# Substitutions in a minibinder against a Kairosalinivirus tail assembly chaperone

The target was the tail assembly chaperone from Kairosalinivirus.

Target sequence: MADYEIQGYEFNLVPRTKANIDSVQSIIEDNEEKRRKMIQFVQDLAEDKDDPTDLDTDEAEAKAKEELGYAEVMNQWELRRAIFKEALSGPTDQLDMEQVTWDQLEEVRTDFLPPSMRYLDVLDAS

Starting binder: SEDDDEKARFRQILALFFLELAQFMVEGSEDADEESVREFERLKERVEEAERSQADAETIKALVRELKAFQRRLKAYLEEVKRAR

Predicted starting complex, target first:
Amino acid sequence: MADYEIQGYEFNLVPRTKANIDSVQSIIEDNEEKRRKMIQFVQDLAEDKDDPTDLDTDEAEAKAKEELGYAEVMNQWELRRAIFKEALSGPTDQLDMEQVTWDQLEEVRTDFLPPSMRYLDVLDAS
Amino acid sequence: SEDDDEKARFRQILALFFLELAQFMVEGSEDADEESVREFERLKERVEEAERSQADAETIKALVRELKAFQRRLKAYLEEVKRAR
Repeated sequence: MADYEIQGYEFNLVPRTKANIDSVQSIIEDNEEKRRKMIQFVQDLAEDKDDPTDLDTDEAEAKAKEELGYAEVMNQWELRRAIFKEALSGPTDQLDMEQVTWDQLEEVRTDFLPPSMRYLDVLDAS
Repeated sequence: SEDDDEKARFRQILALFFLELAQFMVEGSEDADEESVREFERLKERVEEAERSQADAETIKALVRELKAFQRRLKAYLEEVKRAR
């Protein structure tokens, strides 16, 4: 029997092989690296100020867009959607992703990578 | 729009940056009072909710402004407490 039925389509978790775990983990790790670079960029801008709260939001935004192309950092929805598509066997390209709920995304993420199975602690980098 | 989504992504990074600064100040100070800790925790929850709810860029900008104001108020309070000793 299928692990999930979503929008009339059937899905299963991909097997938890090293390759599949590494593939999902690389999505997380790549995004965390981009976030860390962006935070470091903001920190460098703030260090030029007498008080970090003097950092102008619009100025920082314009510089980050020009220097780093910040649009490539995934937000929490985008990250979970990427994990969801990588962790499932089935026709994910047939889904209306706007109709996939936060709870459905989170269920797949936690079913595939429960905390006890993680080999890398990417959450400590926050 | 895509422009709003891009702005929201970066502004969320700014919110996290200022939240980390506030956290450092609250946790690193012996004089942070319980009201400041509670306000910090409320702001932290609002930052997390903004990301979960895909808040628009203007909403996140206002939250960044509130985080800055909180940090400024806490800094001024802690300096006043030091001088009172």

All structures were models, and their effects on binding were predicted rather than measured.

## F17M/K68N

Binder F17, in helix 1, packed against target V42, Q43 and A46; K68, in helix 3, touched target T53 and hydrogen-bonded to the L55 backbone. Scoring F17M/K68N suggested poorer binding, so the starting design remained the running best. M17 shifted to target I39 and V42, N68 bonded to the P52 backbone, and binder F18 lost its packing. A flexible methionine may have covered this surface less well than a ring.

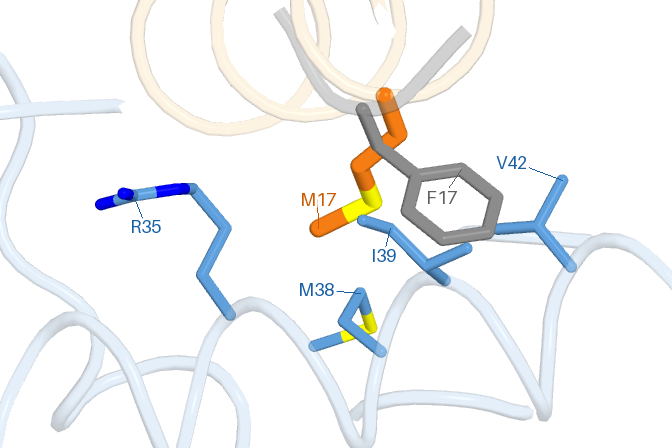
F17M near target R35, M38, I39 and V42, with the old binder laid onto the new pose (old side chain gray, new orange, target blue). These views use one predicted model apiece and draw its polar contacts as dashes; the discussion ignores those that don't recur across predictions.

## L16I/F17Y

In helix 1, L16 only grazed target R35, and F17 lay against target V42, Q43 and A46. Relative to the running best, L16I/F17Y made the predicted interaction stronger, and both substitutions were carried forward. I16 packed against target R35, I39 and V122, while Y17 preserved the ring's contacts. Broader packing may have helped, though neither substitution was tested alone.

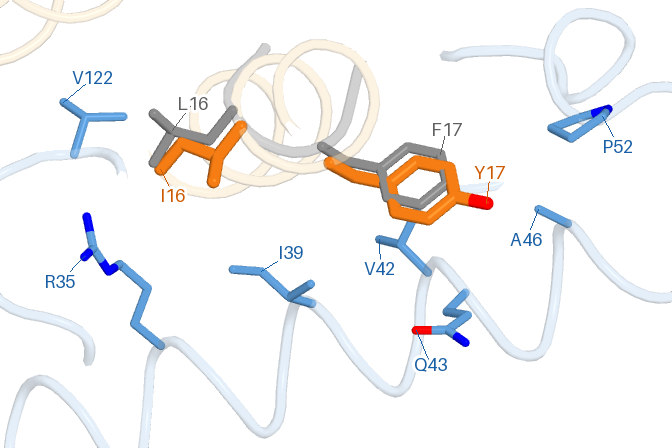
L16I/F17Y with target R35, I39, V42, Q43, A46 and V122.

## I13F/Y17D/E48S

Helix 1's I13 touched target M38 and I39, and Y17 covered V42, Q43 and A46; helix 2's E48 sat by target D121 and V122. Probably, these substitutions left the binder binding much less tightly. F13 reached target R35, M38 and V73, D17 touched only I39, and S48 made no lasting contact. Placing a carboxylate on a largely nonpolar patch was a likely cost.

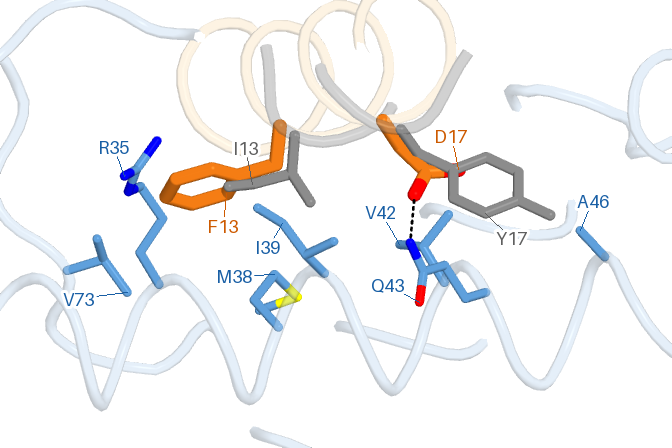
I13F/Y17D with target R35, M38, I39, V42, Q43, A46 and V73.

## R9V/I13D/R72H

Binder R9, in helix 1, bonded to the target's V73 backbone and paired with E78; I13 touched target M38 and I39. Helix 3's R72 engaged target T53 and D54. With R9V/I13D/R72H, predicted affinity fell sharply. The model could not place the binder reliably, perhaps because salt bridges were removed while a charge entered a hydrophobic site.

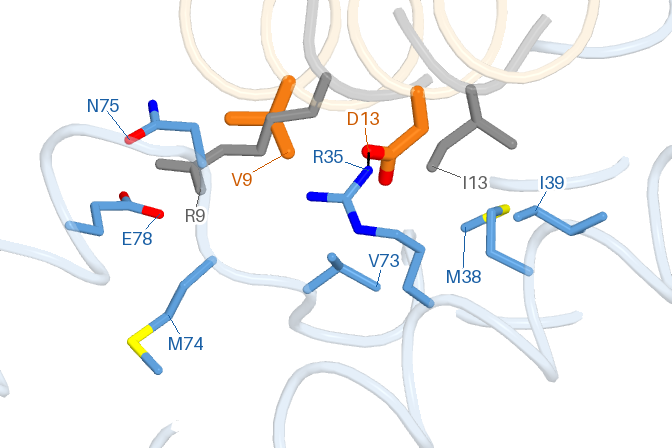
R9V/I13D near target M38, I39, V73 and E78.

## I16V/K68E

Binder I16 rested on target R35, I39 and V122, and K68 on T53 and the L55 backbone. Scoring I16V/K68E suggested poorer binding. The smaller V16 lost target R35, E68 only brushed T53, and binder F18 and L21 left target P52. Glutamate cannot donate lysine's hydrogen bond, which may have loosened this end.

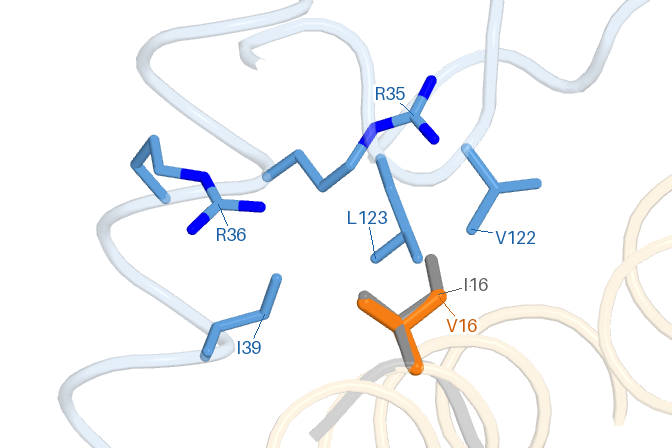
I16V with target R35, R36, I39, V122 and L123.

## E6D/Y17L/F40D

Helix 1's E6 skimmed target K65 and Y70, Y17 covered target V42, Q43 and A46, and helix 2's F40 grazed target L123. These substitutions made the predicted interaction far weaker than the running best's. No dependable binding arrangement emerged. Losing the ring at 17 may have mattered, or D40 may have disturbed the binder's fold.

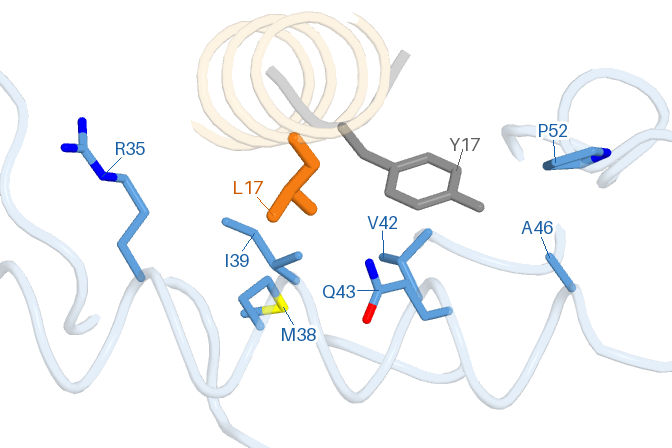
Y17L near target I39, V42, Q43 and A46.

## R9N/Q23Y

In helix 1, R9 engaged target V73 and E78, while Q23 hardly reached target L123. The substitutions probably left the binder holding less tightly. N9 touched only target N75, and Y23 found no stable partner. The short, neutral asparagine could not replace the salt bridge, a plausible cause.

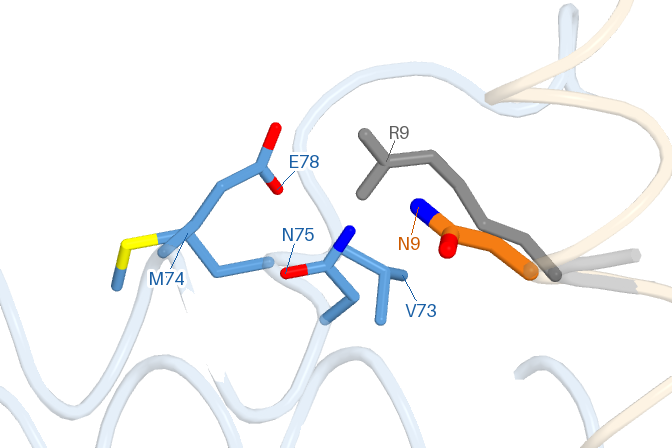
R9N with target V73, M74, N75 and E78.

## L14M/I16E/E20G

Along helix 1, L14 touched target V42 and T57, I16 touched target R35, I39 and V122, and E20 paired with target R36. With L14M/I16E/E20G, expected affinity increased, and this became the running best. M14 added target L55 and A60, E16 formed a salt bridge with R35, and G20 made no lasting contact. Methionine's longer reach may have filled the hydrophobic site better, though its contribution was not isolated.

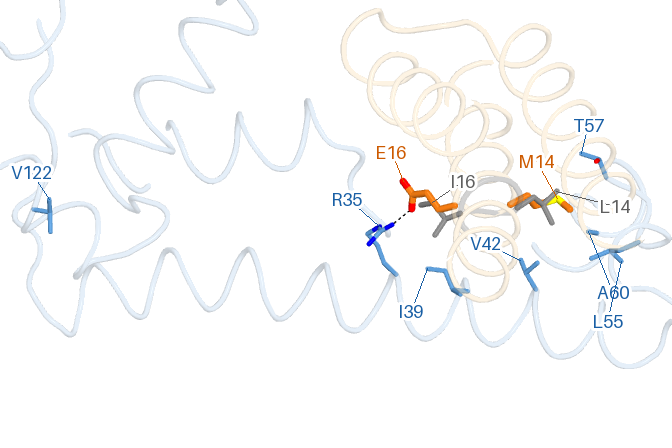
L14M/I16E with target R35, V42, L55, T57 and A60.

## R52P/V64A/K75R

Helix 2's R52 touched target W102 and bonded through its backbone to W77. In helix 3, V64 grazed target T57 and K75 paired with D51. Scoring suggested poorer binding. P52 and R75 retained their predecessors' contacts, but A64 had none, and binder F18 left target P52 and T53. Proline or the smaller alanine may have altered how the helices sat.

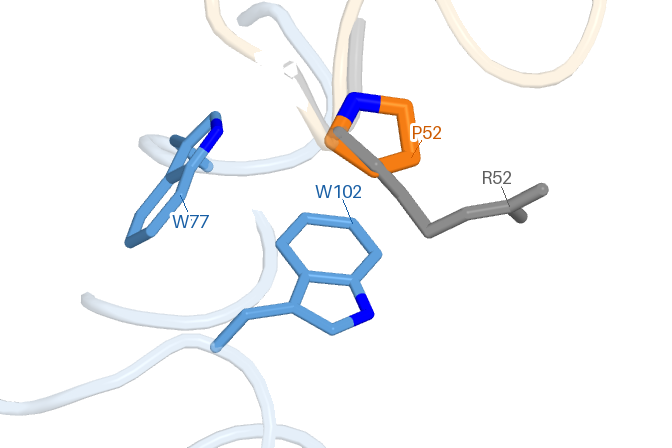
R52P with target W77 and W102.

## E16I/Q23R

Binder E16 paired with target R35, and Q23 had no regular partner. Relative to the running best, the predicted interaction was neither stronger nor weaker, and neither substitution was kept. I16 made only glancing contacts, but R23 and binder L19 reached target L123, and binder K44 paired with target D121. These gains may have offset the lost bridge.

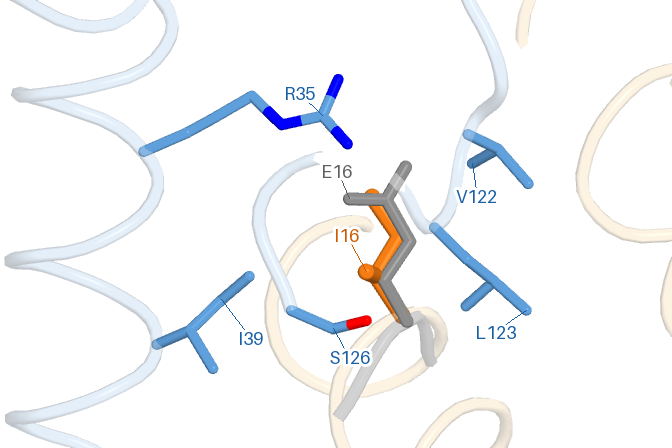
E16I with target R35, I39, V122, L123 and S126.

## R11S/E16N

Helix 1's R11 lay on target T57 and paired with D58 and E61; E16 paired with target R35. R11S/E16N probably loosened binding. S11 and N16 merely brushed target E61 and R35, respectively, and binder M14 lost target L55 and A60. Short, neutral side chains apparently suited these charged partners poorly.

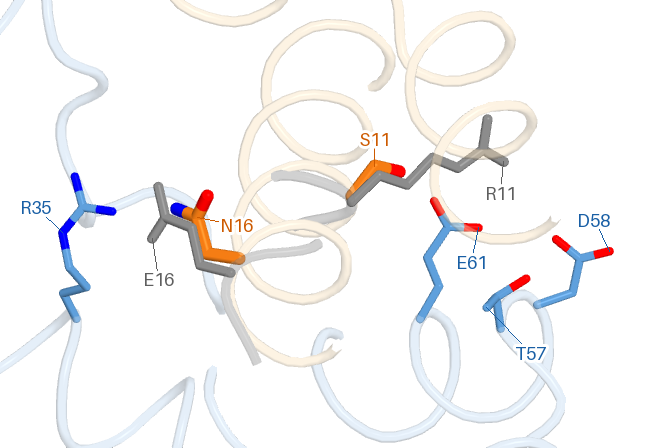
R11S/E16N with target R35, T57, D58 and E61.

## E16Y/R72Q

Binder E16 paired with target R35, while R72 packed against and hydrogen-bonded to target T53. With E16Y/R72Q, predicted affinity dropped steeply. Y16 moved to target V122 and L123, Q72 retained T53, and binder E51 lost its backbone bond to target W77. The contacts did not explain so large a drop.

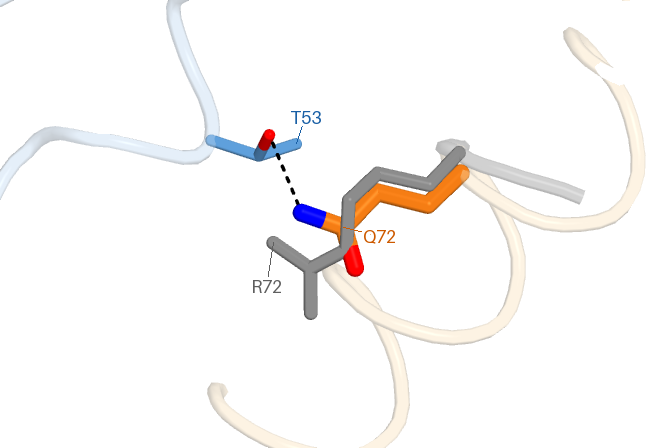
R72Q with target T53.

## M14L/E16L

Binder M14 touched target V42, L55, T57 and A60, and E16 paired with R35. Scoring these reversions suggested much poorer binding. L14 lost target L55 and A60, and L16 only grazed R35. Since E16I/Q23R had tolerated losing the bridge, reduced packing at 14 was the likelier cause.

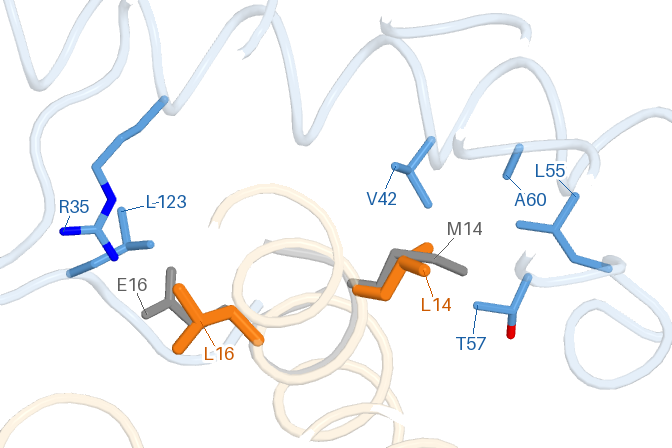
M14L/E16L with target R35, V42, L55, T57 and A60.

## E51D/R52Y/Q71E

Helix 2's E51 touched target N75 and hydrogen-bonded to Q76 and W77, and R52 engaged target W77 and W102. Helix 3's Q71 touched target T53. The substitutions made the modelled interaction far weaker than the running best's. D51 touched only target W77, Y52 skimmed N75, and E71 stayed on T53. Losing the hydrogen bonds around target W77 probably contributed.

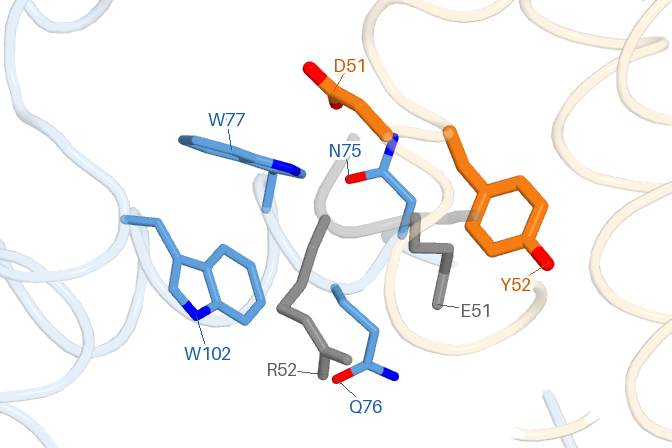
E51D/R52Y with target N75, Q76, W77 and W102.

## Q54N/V64T

Binder Q54, in a loop, rested on target W77, and V64 grazed T57. Q54N/V64T probably left the binder binding less tightly. N54 added a hydrogen bond to target N75, and T64 still grazed T57. Binder R11 lost target D58 and M14 lost L55, so indirect losses may have outweighed the new bond.

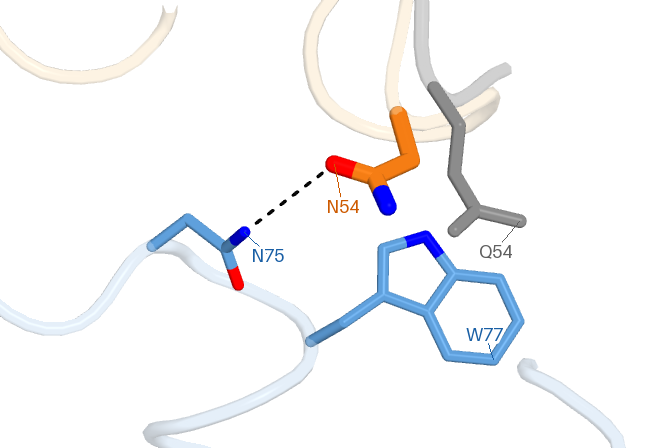
Q54N with target N75 and W77.

## F18L/E51M

Helix 1's F18 covered target P52 and T53, while E51 engaged target N75, Q76 and W77. With F18L/E51M, expected affinity decreased greatly. L18 made no lasting contact, and M51 just brushed target Q76 and W77. Leucine probably lacked the ring's reach, and methionine lacked glutamate's hydrogen-bonding group.

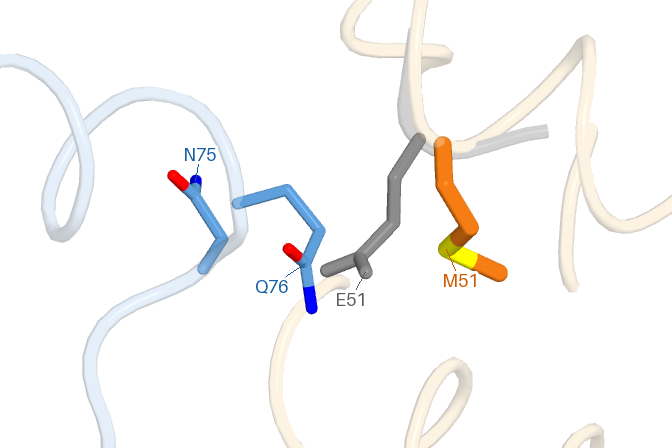
E51M with target N75 and Q76.

## R11E/I13R

Binder R11 paired with target D58 and E61, and I13 packed against M38 and I39. Scoring R11E/I13R suggested far poorer binding. The model found no reliable placement. E11 presumably faced repulsion from the target's acids, while R13 brought charge to a hydrophobic patch.

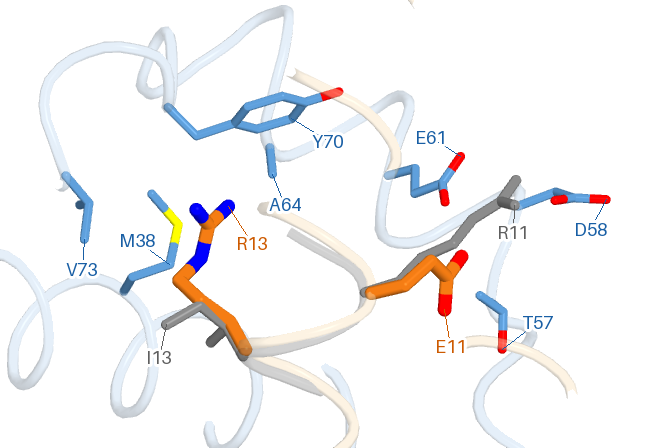
R11E/I13R laid onto the earlier design's pose, near target M38, T57, D58 and E61.

## R11M/E51D

Binder R11 engaged target T57, D58 and E61, and E51 engaged N75, Q76 and W77. Against the running best, the predicted interaction was weaker. M11 preserved the packing without the salt bridges, and D51 only skimmed target N75 and Q76. Charge at 11 and length at 51 may both have mattered.

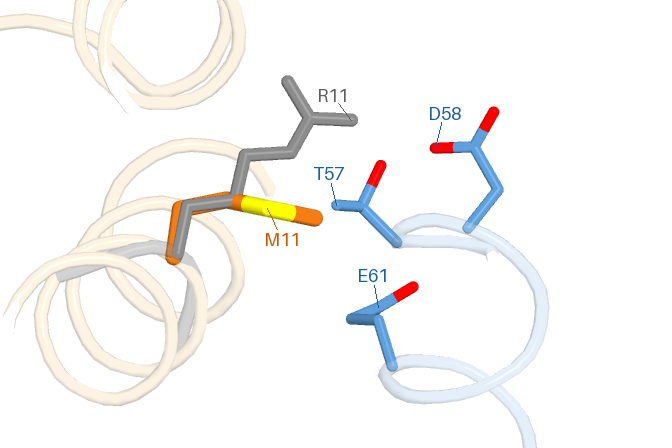
R11M with target T57, D58 and E61.

## E16Y/Q54I/K75Y

Binder E16 paired with target R35, Q54 touched W77, and K75 paired with D51. These substitutions probably weakened binding. Y16 packed against target R35 and I54 against W77, but Y75 had no steady partner. Binder E51 gained a bridge to target R35 while losing its W77 bond. Packing apparently did not repay the lost polar contacts.

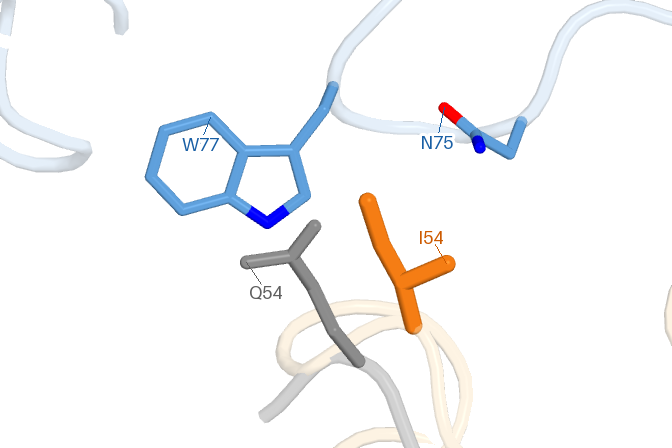
Q54I with target N75 and W77.

## The final design

The overall best came from trial 8 and differed from the start by L14M/L16E/F17Y/E20G. It was predicted to bind far better, with a confidently modelled interface.

Final binder: SEDDDEKARFRQIMAEYFLGLAQFMVEGSEDADEESVREFERLKERVEEAERSQADAETIKALVRELKAFQRRLKAYLEEVKRAR

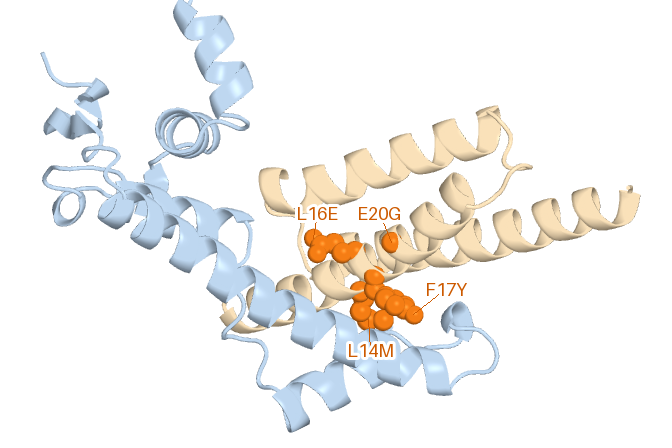
The final complex, with the target pale blue, the binder pale orange and side chains that differ from the start as orange spheres.

## What the predictions favored

Every trial combined substitutions, so these preferences were inferences. The predictions favored a hydrophobic face on helix 1: F10 (never varied) and I13 against target M38, methionine at 14 reaching target L55 and A60, an aromatic ring at 17 over target V42 to A46, and F18 on target P52 and T53.

Around that face they favored long, charged side chains: R9 for target E78, R11 for target D58 and E61, and K75 for target D51. Glutamate at 16 suited target R35, though isoleucine was tolerated alongside R23. Binder E51, R52 and Q54 held the region around target W77, while K68 and R72 supplied hydrogen bonds to target L55 and T53.

The predictions disfavored charge at binder position 13, nonaromatic residues at 17 or 18, neutral or acidic replacements for R9 and R11, and shortening E51 or making it nonpolar.